Designing a nanobody against a DUF6036 domain-containing protein

The site on this bacterial DUF6036 domain-containing protein poses a problem of mixed chemistry. Leucine and alanine sit beside lysine, arginine and aspartate on helices flanked by loops, so a binder must cover nonpolar surface without stranding nearby charges. Every structure and outcome here is computed, and none rests on a binding measurement.

Target sequence: MLSKDYRDILSDLSNSGAEYLLVGAYALASHGLVRATADIDLWVNPTAANAERVAEALAAFGAPADKFSAATFTELDQVLQIGVAPLRIDILTSVSGLQFGAAWARKVIVDLDGLSVPVLCLDDLATNKRATGRPQDIVDLRWLDDSKS

Starting nanobody, 125 residues: QVQLVESGGGSVQAGGSLRLSCVASGDTSRIFLMGWFRQAPGKEREGVAALRPSDGSTYYADSVKGRFTVSLDNAKNTVYLQMNSLKPEDTALYYCAAEDIIRLLLEGGSGFDYWGQGTQVTVSA

The predicted pose of the binder on its target:
């Protein structure tokens, strides 16, 4: 089910004590909504303490040491891609529409091949989907009626 | 998969109050947003208020803000719209609607997926 690289990075993050959430298509797959056939997306808590643990996990994983440091994971809106096609790993420091602490409190723990993986809950995945679909302020939500009946 | 049934409409004088109810049944775990829309004769349907059941966040059109309140009774899968200080301009057919979380996640958010039959609200001067 999980590739070796995906199992290894999830194990390494857990072993370092890093706080992360599985997001994106693989999170949808872990909820049973789709087949996982693409990159894995991992949203890390961008605090200084957690950034050290993420860097430790990536070093244990064998990621290229010249491509990151702990400082890499304290900056918001960053994406680090590692691995080779077709199985790439994205490490994200932010997810549109969400704050890590709140999402962490709502997380779902899913068993993926014997690993206990923290996953973004469905509601937060939906919030993220709306945020990336168009700019989301706290705005009047008058939608055009999509009556396709 | 989700059915919505509105009730509570009627006629009232300007300045009065009404409370609409919308009972959801079926696979209610699929609901991301629930809300109220209205359509007056000859006008386009417009959003009035919405609520996210998971965290209770609420959203209001500017025209009703401060006068209308949307709320949820999770135990009854029922969304309410408390309408106070009603104006003749609020006269419309009011619909309950819900957004399907799975359709949002897989197809993008382009509208609400489930609709009730509507309940008439008439506000006389």
């Amino acid at each position: 089910m999980l590739s070796k690289d995906y199992r290894d990075i999830l194990s390494d993050l857990s072993n370092s004590g890093a706080e992360y959430l599985l997001v994106g298509a693989y999170a949808l797959a872990s909820h049973g909504l789709v087949r996982a056939t693409a990159d894995i997306d991992l949203w890390v808590n961008p605090t200084a303490a957690n950034a050290e643990r993420v860097a430790e996990a990536l070093a244990a994983f064998g990621a290229p040491a010249d491509k990151f440091s702990a400082a890499t994971f304290t900056e918001l809106d960053q994406v680090l891609q590692i691995g080779v096609a077709p199985l790439r790993i994205d490490i994200l420091t932010s997810v549109s529409g969400l704050q890590f602490g709140a999402a962490w409190a709502r997380k779902v723990i899913v068993d993926l091949d014997g690993l206990s993986v923290p996953v973004l809950c469905l509601d937060d995945l939906a919030t993220n989907k709306r945020a990336t679909g168009r700019p989301q302020d706290i705005v009047d939500l008058r939608w055009l009626d999509d009556s396709k009946s | 998969q989700v059915q919505l049934v509105e009730s509570g409409g009627g006629s009232v004088q300007a300045g009065g109050s009404l409370r609409l109810s919308c009972v959801a049944s079926g696979d209610t775990s699929r609901i991301f947003l629930m809300g109220w829309f209205r359509q007056a004769p000859g006008k386009e349907r417009e959003g009035v208020a919405a609520l996210r059941p998971s965290d209770g966040s609420t959203y209001y059109a500017d025209s009703v803000k401060g006068r209308f309140t949307v709320s949820l009774d999770n135990a009854k899968n029922t969304v309410y719209l408390q309408m106070n200080s009603l104006k003749p301009e609020d006269t419309a057919l009011y619909y309950c609607a819900a957004e399907d979380i799975i359709r949002l996640l897989l197809e993008g958010g382009s509208g609400f997926d489930y609709w009730g039959q509507g309940t008439q609200v008439t506000v006389s001067a």

Residues are numbered sequentially along each chain, without an antibody numbering scheme. In the starting model, the nanobody's third binding loop, CDR3, lays Ile101, Ile102, Leu104 and Leu105 against the target, and its Glu99 forms a salt bridge with target Arg130. CDR1 and CDR2 meet the target around Asp123 and Thr127. Each round edits the current lead, the best design so far, and is judged against it.

1. Q: How does the starting design respond to Y59L in CDR2 together with E99W in CDR3? A: It ranks far lower, and both edits are dropped. Binder Tyr59 only grazes target Val139, whereas binder Glu99 pairs with target Arg130. The variant cannot be placed reliably on the target. Losing the charge pair is a plausible cause, but this round cannot separate the edits.

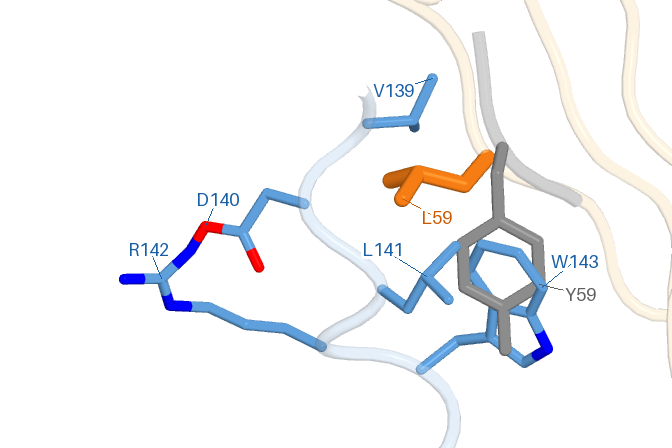
Y59L beside target Val139, Leu141 and Trp143, with the old side chain gray, the new one orange and target residues blue. Here and below, any dashes link polar atoms that lie close in one sampled model; some don't hold up in repeat predictions, and the text doesn't count them.

2. Q: What does F32Y, which adds a hydroxyl to a CDR1 ring, do? A: The score is essentially level, so phenylalanine stays. Binder Phe32 lies against target Asp123, Ala126 and Thr127. In a shifted pose, tyrosine keeps the last two contacts and hydrogen-bonds to Thr127, while binder Ala50 reaches target Leu144. The new bond may merely repay the cost of taking the hydroxyl out of water.

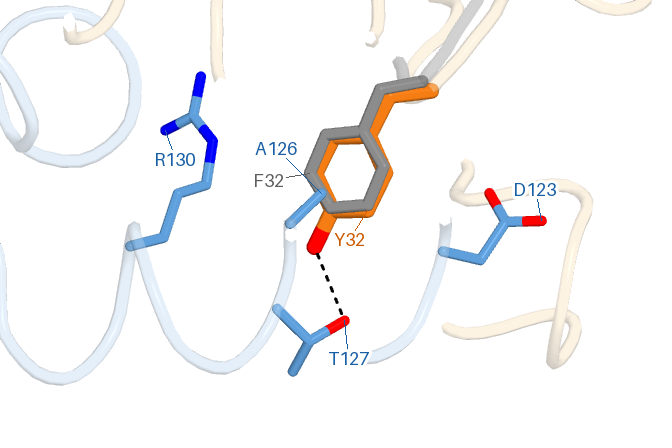
F32Y with target Asp123, Ala126, Thr127 and Arg130.

3. Q: How does L104F in CDR3 fare? A: It is predicted to boost binding, and the variant becomes the current lead. Binder Leu104 touches target Ala126, Lys129 and Arg130, and phenylalanine extends that reach to Asp137. As the pose adjusts, binder Leu105 meets target Leu122 and the binder's Gly109 backbone hydrogen-bonds to target Asp137. A broad ring probably covers the nonpolar stems of lysine and arginine better than leucine does.

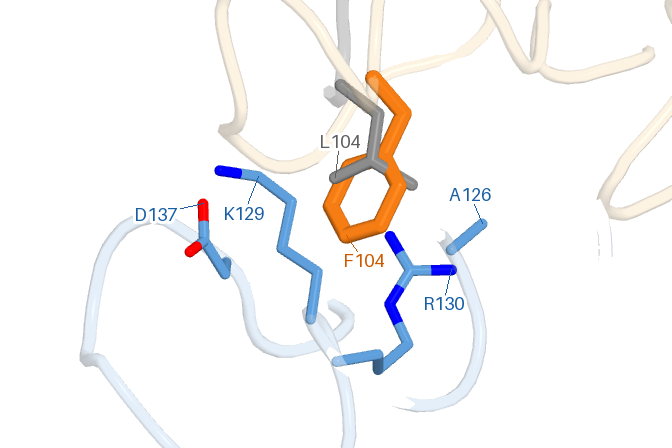
L104F with target Ala126, Lys129, Arg130 and Asp137.

4. Q: What follows from Y59M in CDR2 plus S110G in CDR3? A: The calculation favors the pair, and both edits are carried forward. Binder Tyr59 has no stable contact in the current lead, but methionine settles against target Val139 and Leu141. Binder Ser110 only brushes target Gln136, Ile138 and Trp143, while glycine makes a main-chain hydrogen bond with the Gln136 backbone. Binder Ser54 loses its hydrogen bond to target Asp123. Glycine may let the loop approach more closely, though neither edit can take the credit alone.

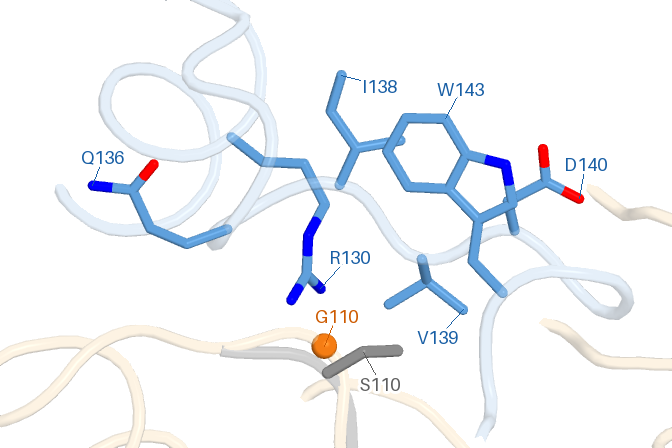
S110G with target Gln136, Ile138, Val139 and Trp143.

5. Q: What happens with two aromatic edits in CDR3, E99W and I101Y? A: The variant is far inferior by the score and is set aside. In the current lead, binder Glu99 pairs with target Arg130, and binder Ile101 rests on target Leu122, Asp123 and Ala126. No dependable complex emerges with the two rings. Lost charge, crowding or both could be responsible.

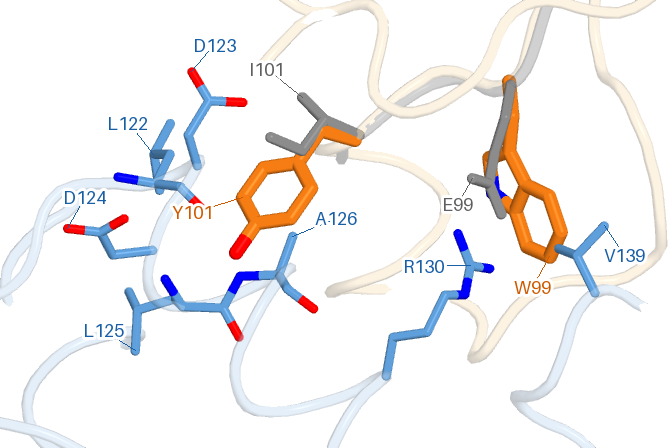
I101Y and E99W, laid onto the earlier design's pose, with target Leu122, Asp123, Ala126 and Arg130.

6. Q: How is F32K in CDR1 judged? A: It is expected to reduce affinity sharply and is not kept. Binder Phe32 covers target Ala126, and with lysine the model finds no trustworthy placement. Since tyrosine is tolerated here, the position seems to suit a ring better than a flexible positive side chain, perhaps partly because target Arg130 is nearby.

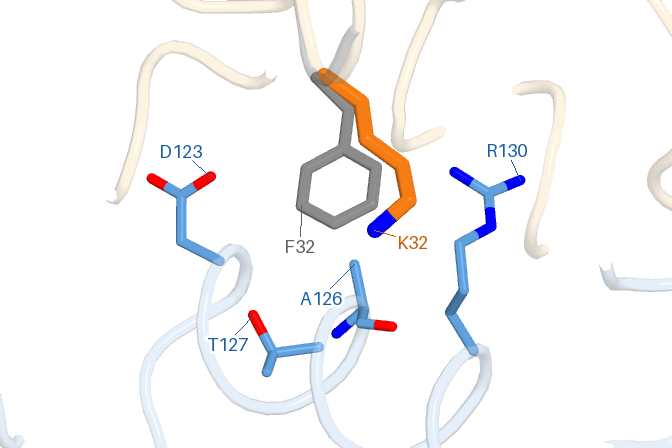
F32K, laid onto the earlier design's pose, with target Asp123, Ala126, Thr127 and Arg130.

7. Q: Where do F104G and G110Y, both in CDR3, leave the design? A: It ranks much lower, and the current lead stands. The edits remove the binder ring that spans target Ala126, Lys129, Arg130 and Asp137, and add bulk where the binder's backbone bonds to target Gln136. The variant's position is too uncertain to interpret, and either change could account for that.

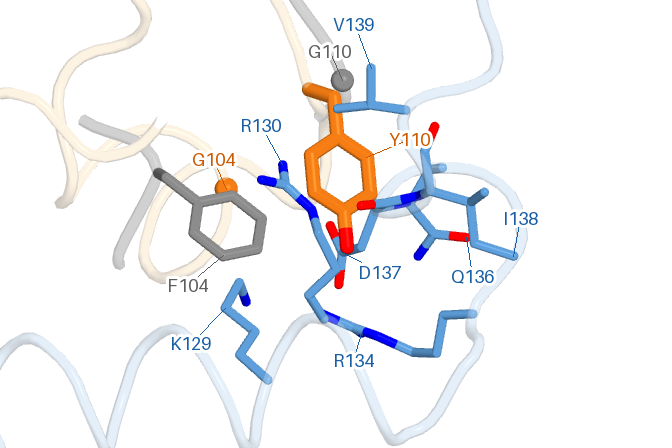
G110Y and F104G, laid onto the earlier design's pose, with target Lys129, Arg130, Gln136 and Asp137.

8. Q: What is the effect of L105V, which shortens a CDR3 side chain by one carbon? A: The calculation strongly disfavors it, so leucine remains. Binder Leu105 nestles among target Leu28, Leu122, Leu125 and Ala126. The variant docks differently, with valine against target Val79, Gln81 and Gln136 and a backbone hydrogen bond to Val79. Valine is probably too short to anchor the loop in the original hydrophobic patch.

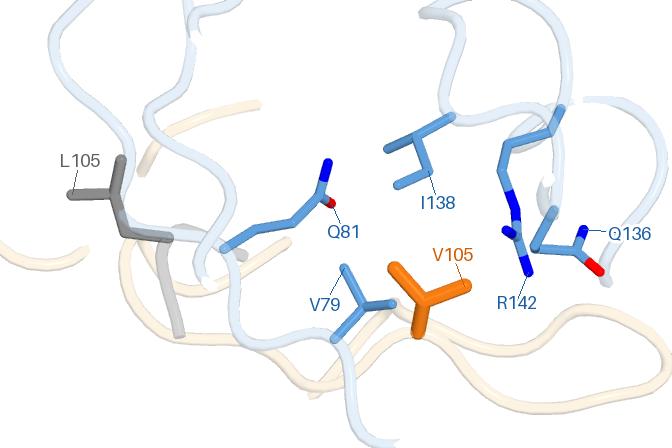
L105V, with the old binder laid onto the new pose, beside target Val79, Gln81 and Gln136.

9. Q: How do I102F and L106W in CDR3 compare with the current lead? A: Together they are predicted to diminish binding greatly, and neither is adopted. Binder Ile102 and Leu106 both lean on the target's Leu33. With aromatic replacements, no convincing docked arrangement appears. This loop surface may lack room for one or both rings.

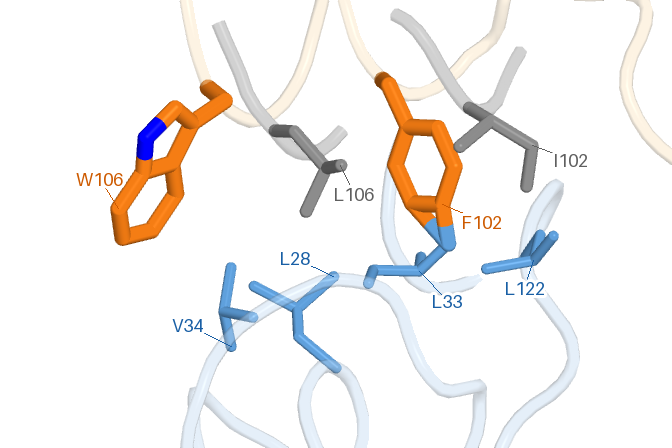
I102F and L106W with target Leu28, Leu33, Val34 and Leu122.

10. Q: What comes of G108H with F112L, later in CDR3? A: The pair is markedly inferior by the score and is discarded. Binder Gly108 skims target Lys129 and Asp137, and histidine only skims Gln136. Binder Phe112 contacts target Val139 and Leu144, whereas leucine hardly reaches Asp146. The binder's Leu33 and Met59 also lose contact with target Val139 and Leu141, respectively. New hydrogen bonds from the CDR3 backbone to target Lys129 apparently fail to offset the lost packing.

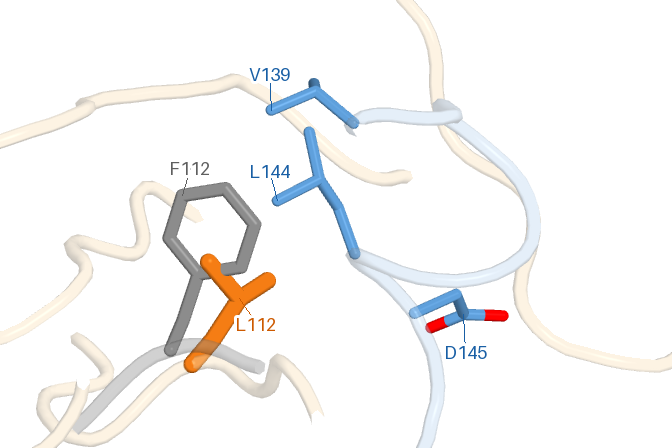
F112L with target Val139, Leu144 and Asp145.

11. Q: How does L33E in CDR1, combined with I101L in CDR3, perform? A: The combination is expected to enhance affinity and becomes the current lead. The binder's Leu33 touches target Val139, but glutamate instead forms a salt bridge with target Arg130, joining binder Glu99. Binder Leu101 keeps isoleucine's contacts with target Leu122 and Asp123 and gives up Ala126. The added charge pair is an appealing explanation, although the edits arrive together.

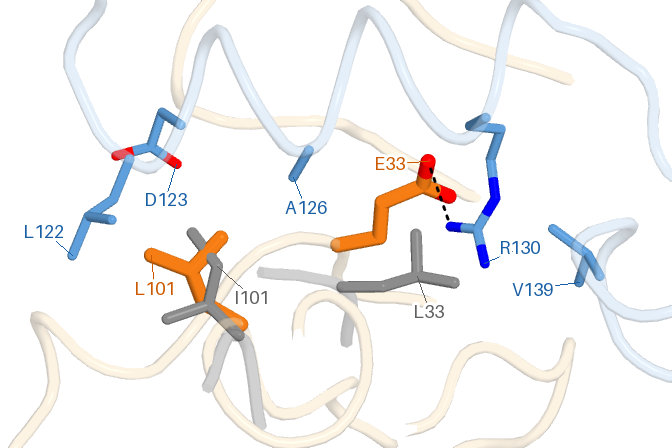
I101L and L33E with target Leu122, Asp123, Ala126, Arg130 and Val139.

12. Q: What does E33W in CDR1 do on its own? A: The design ranks far lower, so glutamate stays. Tryptophan trades the salt bridge to target Arg130 for contact with target Val139, much like the earlier leucine. Binder Phe32 and Ser54 rearrange their contacts, with Ser54 regaining its hydrogen bond to target Asp123. The result suggests that pairing with the arginine is worth more here than hydrophobic contact.

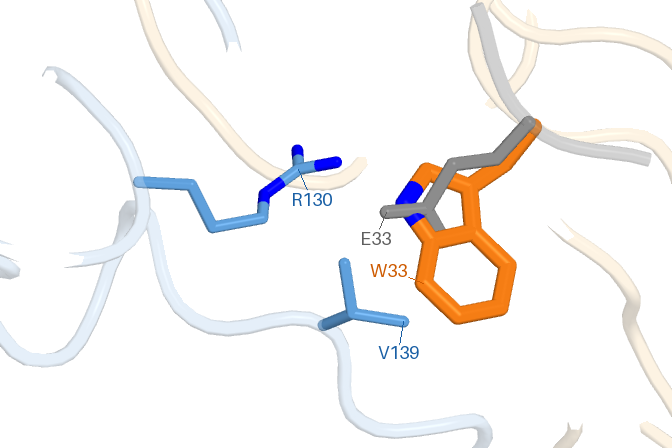
E33W with target Arg130 and Val139.

13. Q: How does the calculation treat F104E in CDR3? A: It is heavily disfavored, and phenylalanine is retained. Glutamate forms a salt bridge with target Arg130 but gives up the ring's broad packing. Binder Gly109 loses backbone hydrogen bonds to target Arg130 and Gln136, and binder Leu106 leaves the target's Leu33, although the binder's Leu105 backbone gains a bond to target Lys129. With two glutamates already at the arginine, nonpolar coverage seems more useful than a third.

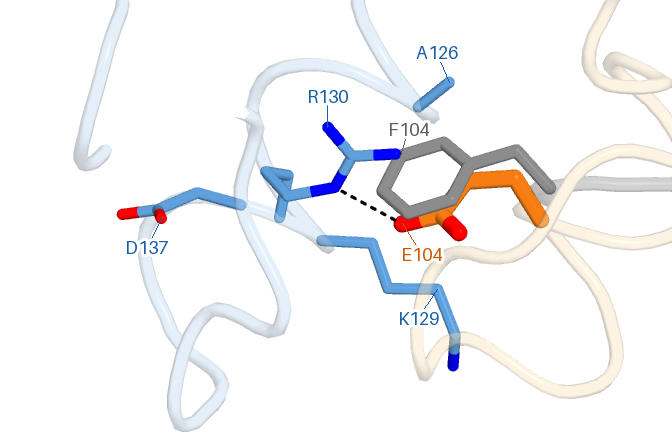
F104E with target Ala126, Lys129, Arg130 and Asp137.

14. Q: What is the outcome of F112S in CDR3? A: It is predicted to diminish binding and is not carried forward. Binder Phe112 now only grazes target Val139, and serine only grazes Asp146, so direct contacts explain little. Elsewhere, binder Phe32 reaches target Arg130, but Phe104 loses target Asp137 and Gly109 loses its bonds to target Arg130 and Gln136. The ring may help hold the loop in shape.

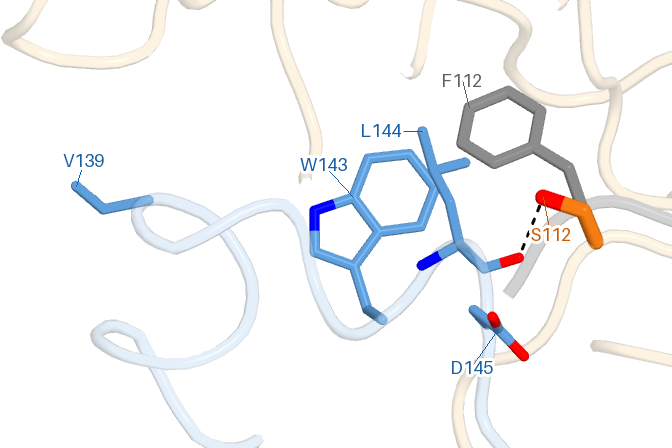
F112S with target Val139, Trp143, Leu144 and Asp145.

15. Q: How do I31H in CDR1 and M59L in CDR2 fare together? A: They rank far below the current lead and are dropped. Isoleucine and histidine at binder position 31 both make only glancing contact with target Asp123. Binder Met59 now rests on target Trp143, whereas leucine just brushes Leu144. Binder Gly109 again loses its bonds to target Arg130 and Gln136, but the contacts do not show which edit is responsible.

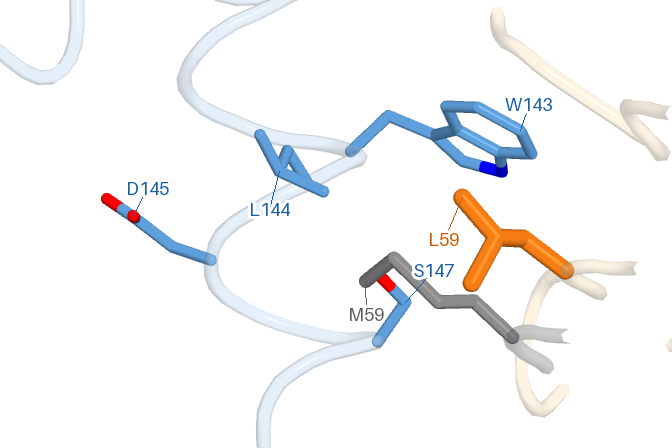
M59L with target Trp143, Leu144, Asp145 and Ser147.

16. Q: What happens when E99W in CDR3 is made alone? A: A large reduction in affinity is predicted, and glutamate is kept. In a shifted pose, tryptophan lies against target Arg130 but cannot form a salt bridge. Binder Phe32 also meets that arginine, while binder Gly109 loses its hydrogen bond to it. This supports a need for negative charge at position 99, and the same edit may explain rounds 1 and 5.

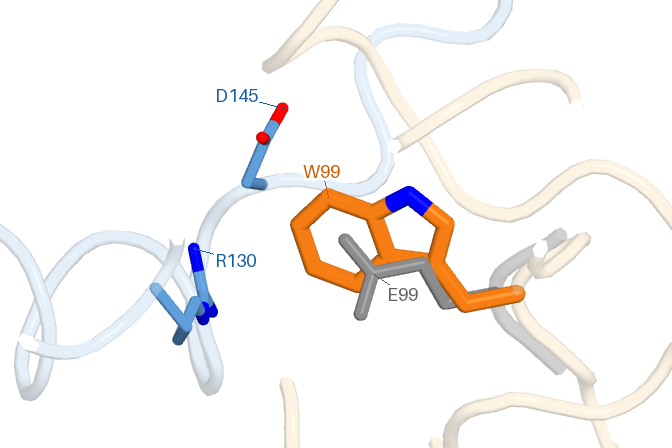
E99W with target Arg130 and Asp145.

17. Q: How does M59F in CDR2 rank? A: It comes out about even, so methionine stays. Binder Met59 touches target Trp143, while phenylalanine makes no lasting contact. That contact therefore seems to contribute little, a caution against crediting methionine for round 4.

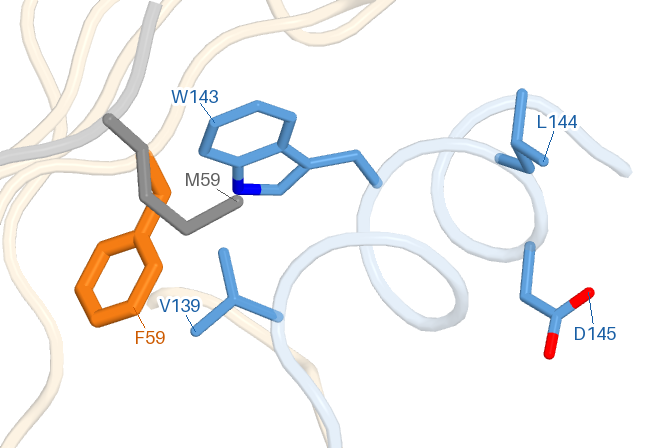
M59F with target Val139, Trp143, Leu144 and Asp145.

18. Q: What results from E33L in CDR1 and F104L in CDR3, which restore two starting residues? A: The variant is far inferior by the score, and neither edit is kept. Binder position 33 exchanges its salt bridge to target Arg130 for a faint touch on Leu144, and position 104 no longer reaches target Asp137. The pose moves, and binder Leu105 loses target Leu122, while binder Phe32 and Ser54 gain contact and a hydrogen bond, respectively, with target Asp123. This fits rounds 3 and 12, though the loss cannot be divided between the edits.

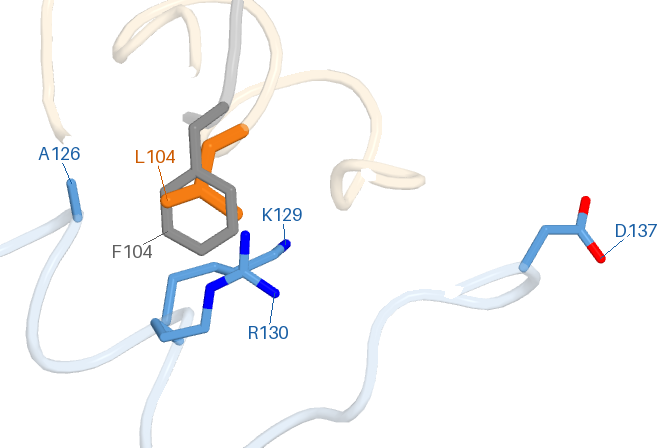
F104L with target Ala126, Lys129, Arg130 and Asp137.

The best design overall comes from round 11 and carries L33E, Y59M, I101L, L104F and S110G. It ranks far higher than the start, and its interface is predicted with confidence.

Final nanobody: QVQLVESGGGSVQAGGSLRLSCVASGDTSRIFEMGWFRQAPGKEREGVAALRPSDGSTMYADSVKGRFTVSLDNAKNTVYLQMNSLKPEDTALYYCAAEDLIRFLLEGGGGFDYWGQGTQVTVSA

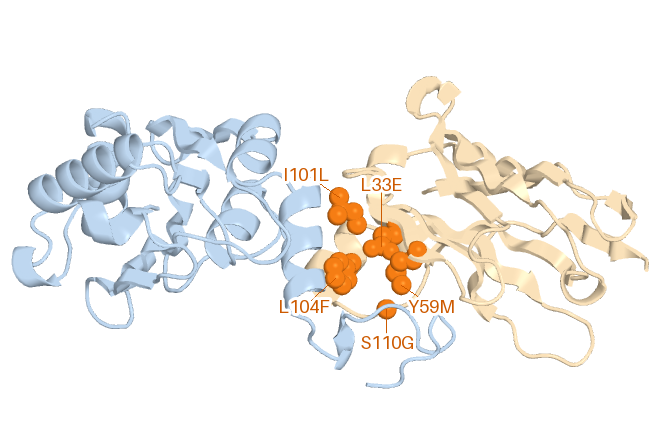
The whole final complex, with the target pale blue, the binder pale orange and side chains that differ from the start as orange spheres.

The predictions favor a binder that meets target Arg130 with glutamates at positions 33 and 99 and places nonpolar side chains around it. Binder position 104 does best with phenylalanine across target Ala126, Lys129, Arg130 and Asp137, and position 105 with leucine reaching target Leu28, Leu122, Leu125 and Ala126. Position 32 suits an aromatic ring over target Ala126 and Thr127. Aliphatic residues at binder positions 101, 102 and 106 and glycine at 110 accompany the best result, though none is tested alone. Phenylalanine is preferred at binder position 112, possibly to support the backbone hydrogen bonds of binder Gly109, while position 59 accepts methionine or phenylalanine.

The calculations argue against replacing either glutamate with tryptophan, putting lysine at 32 or glutamate at 104, shortening Leu105 and shrinking Phe112. Adding aromatic bulk at both 102 and 106 is also disfavored.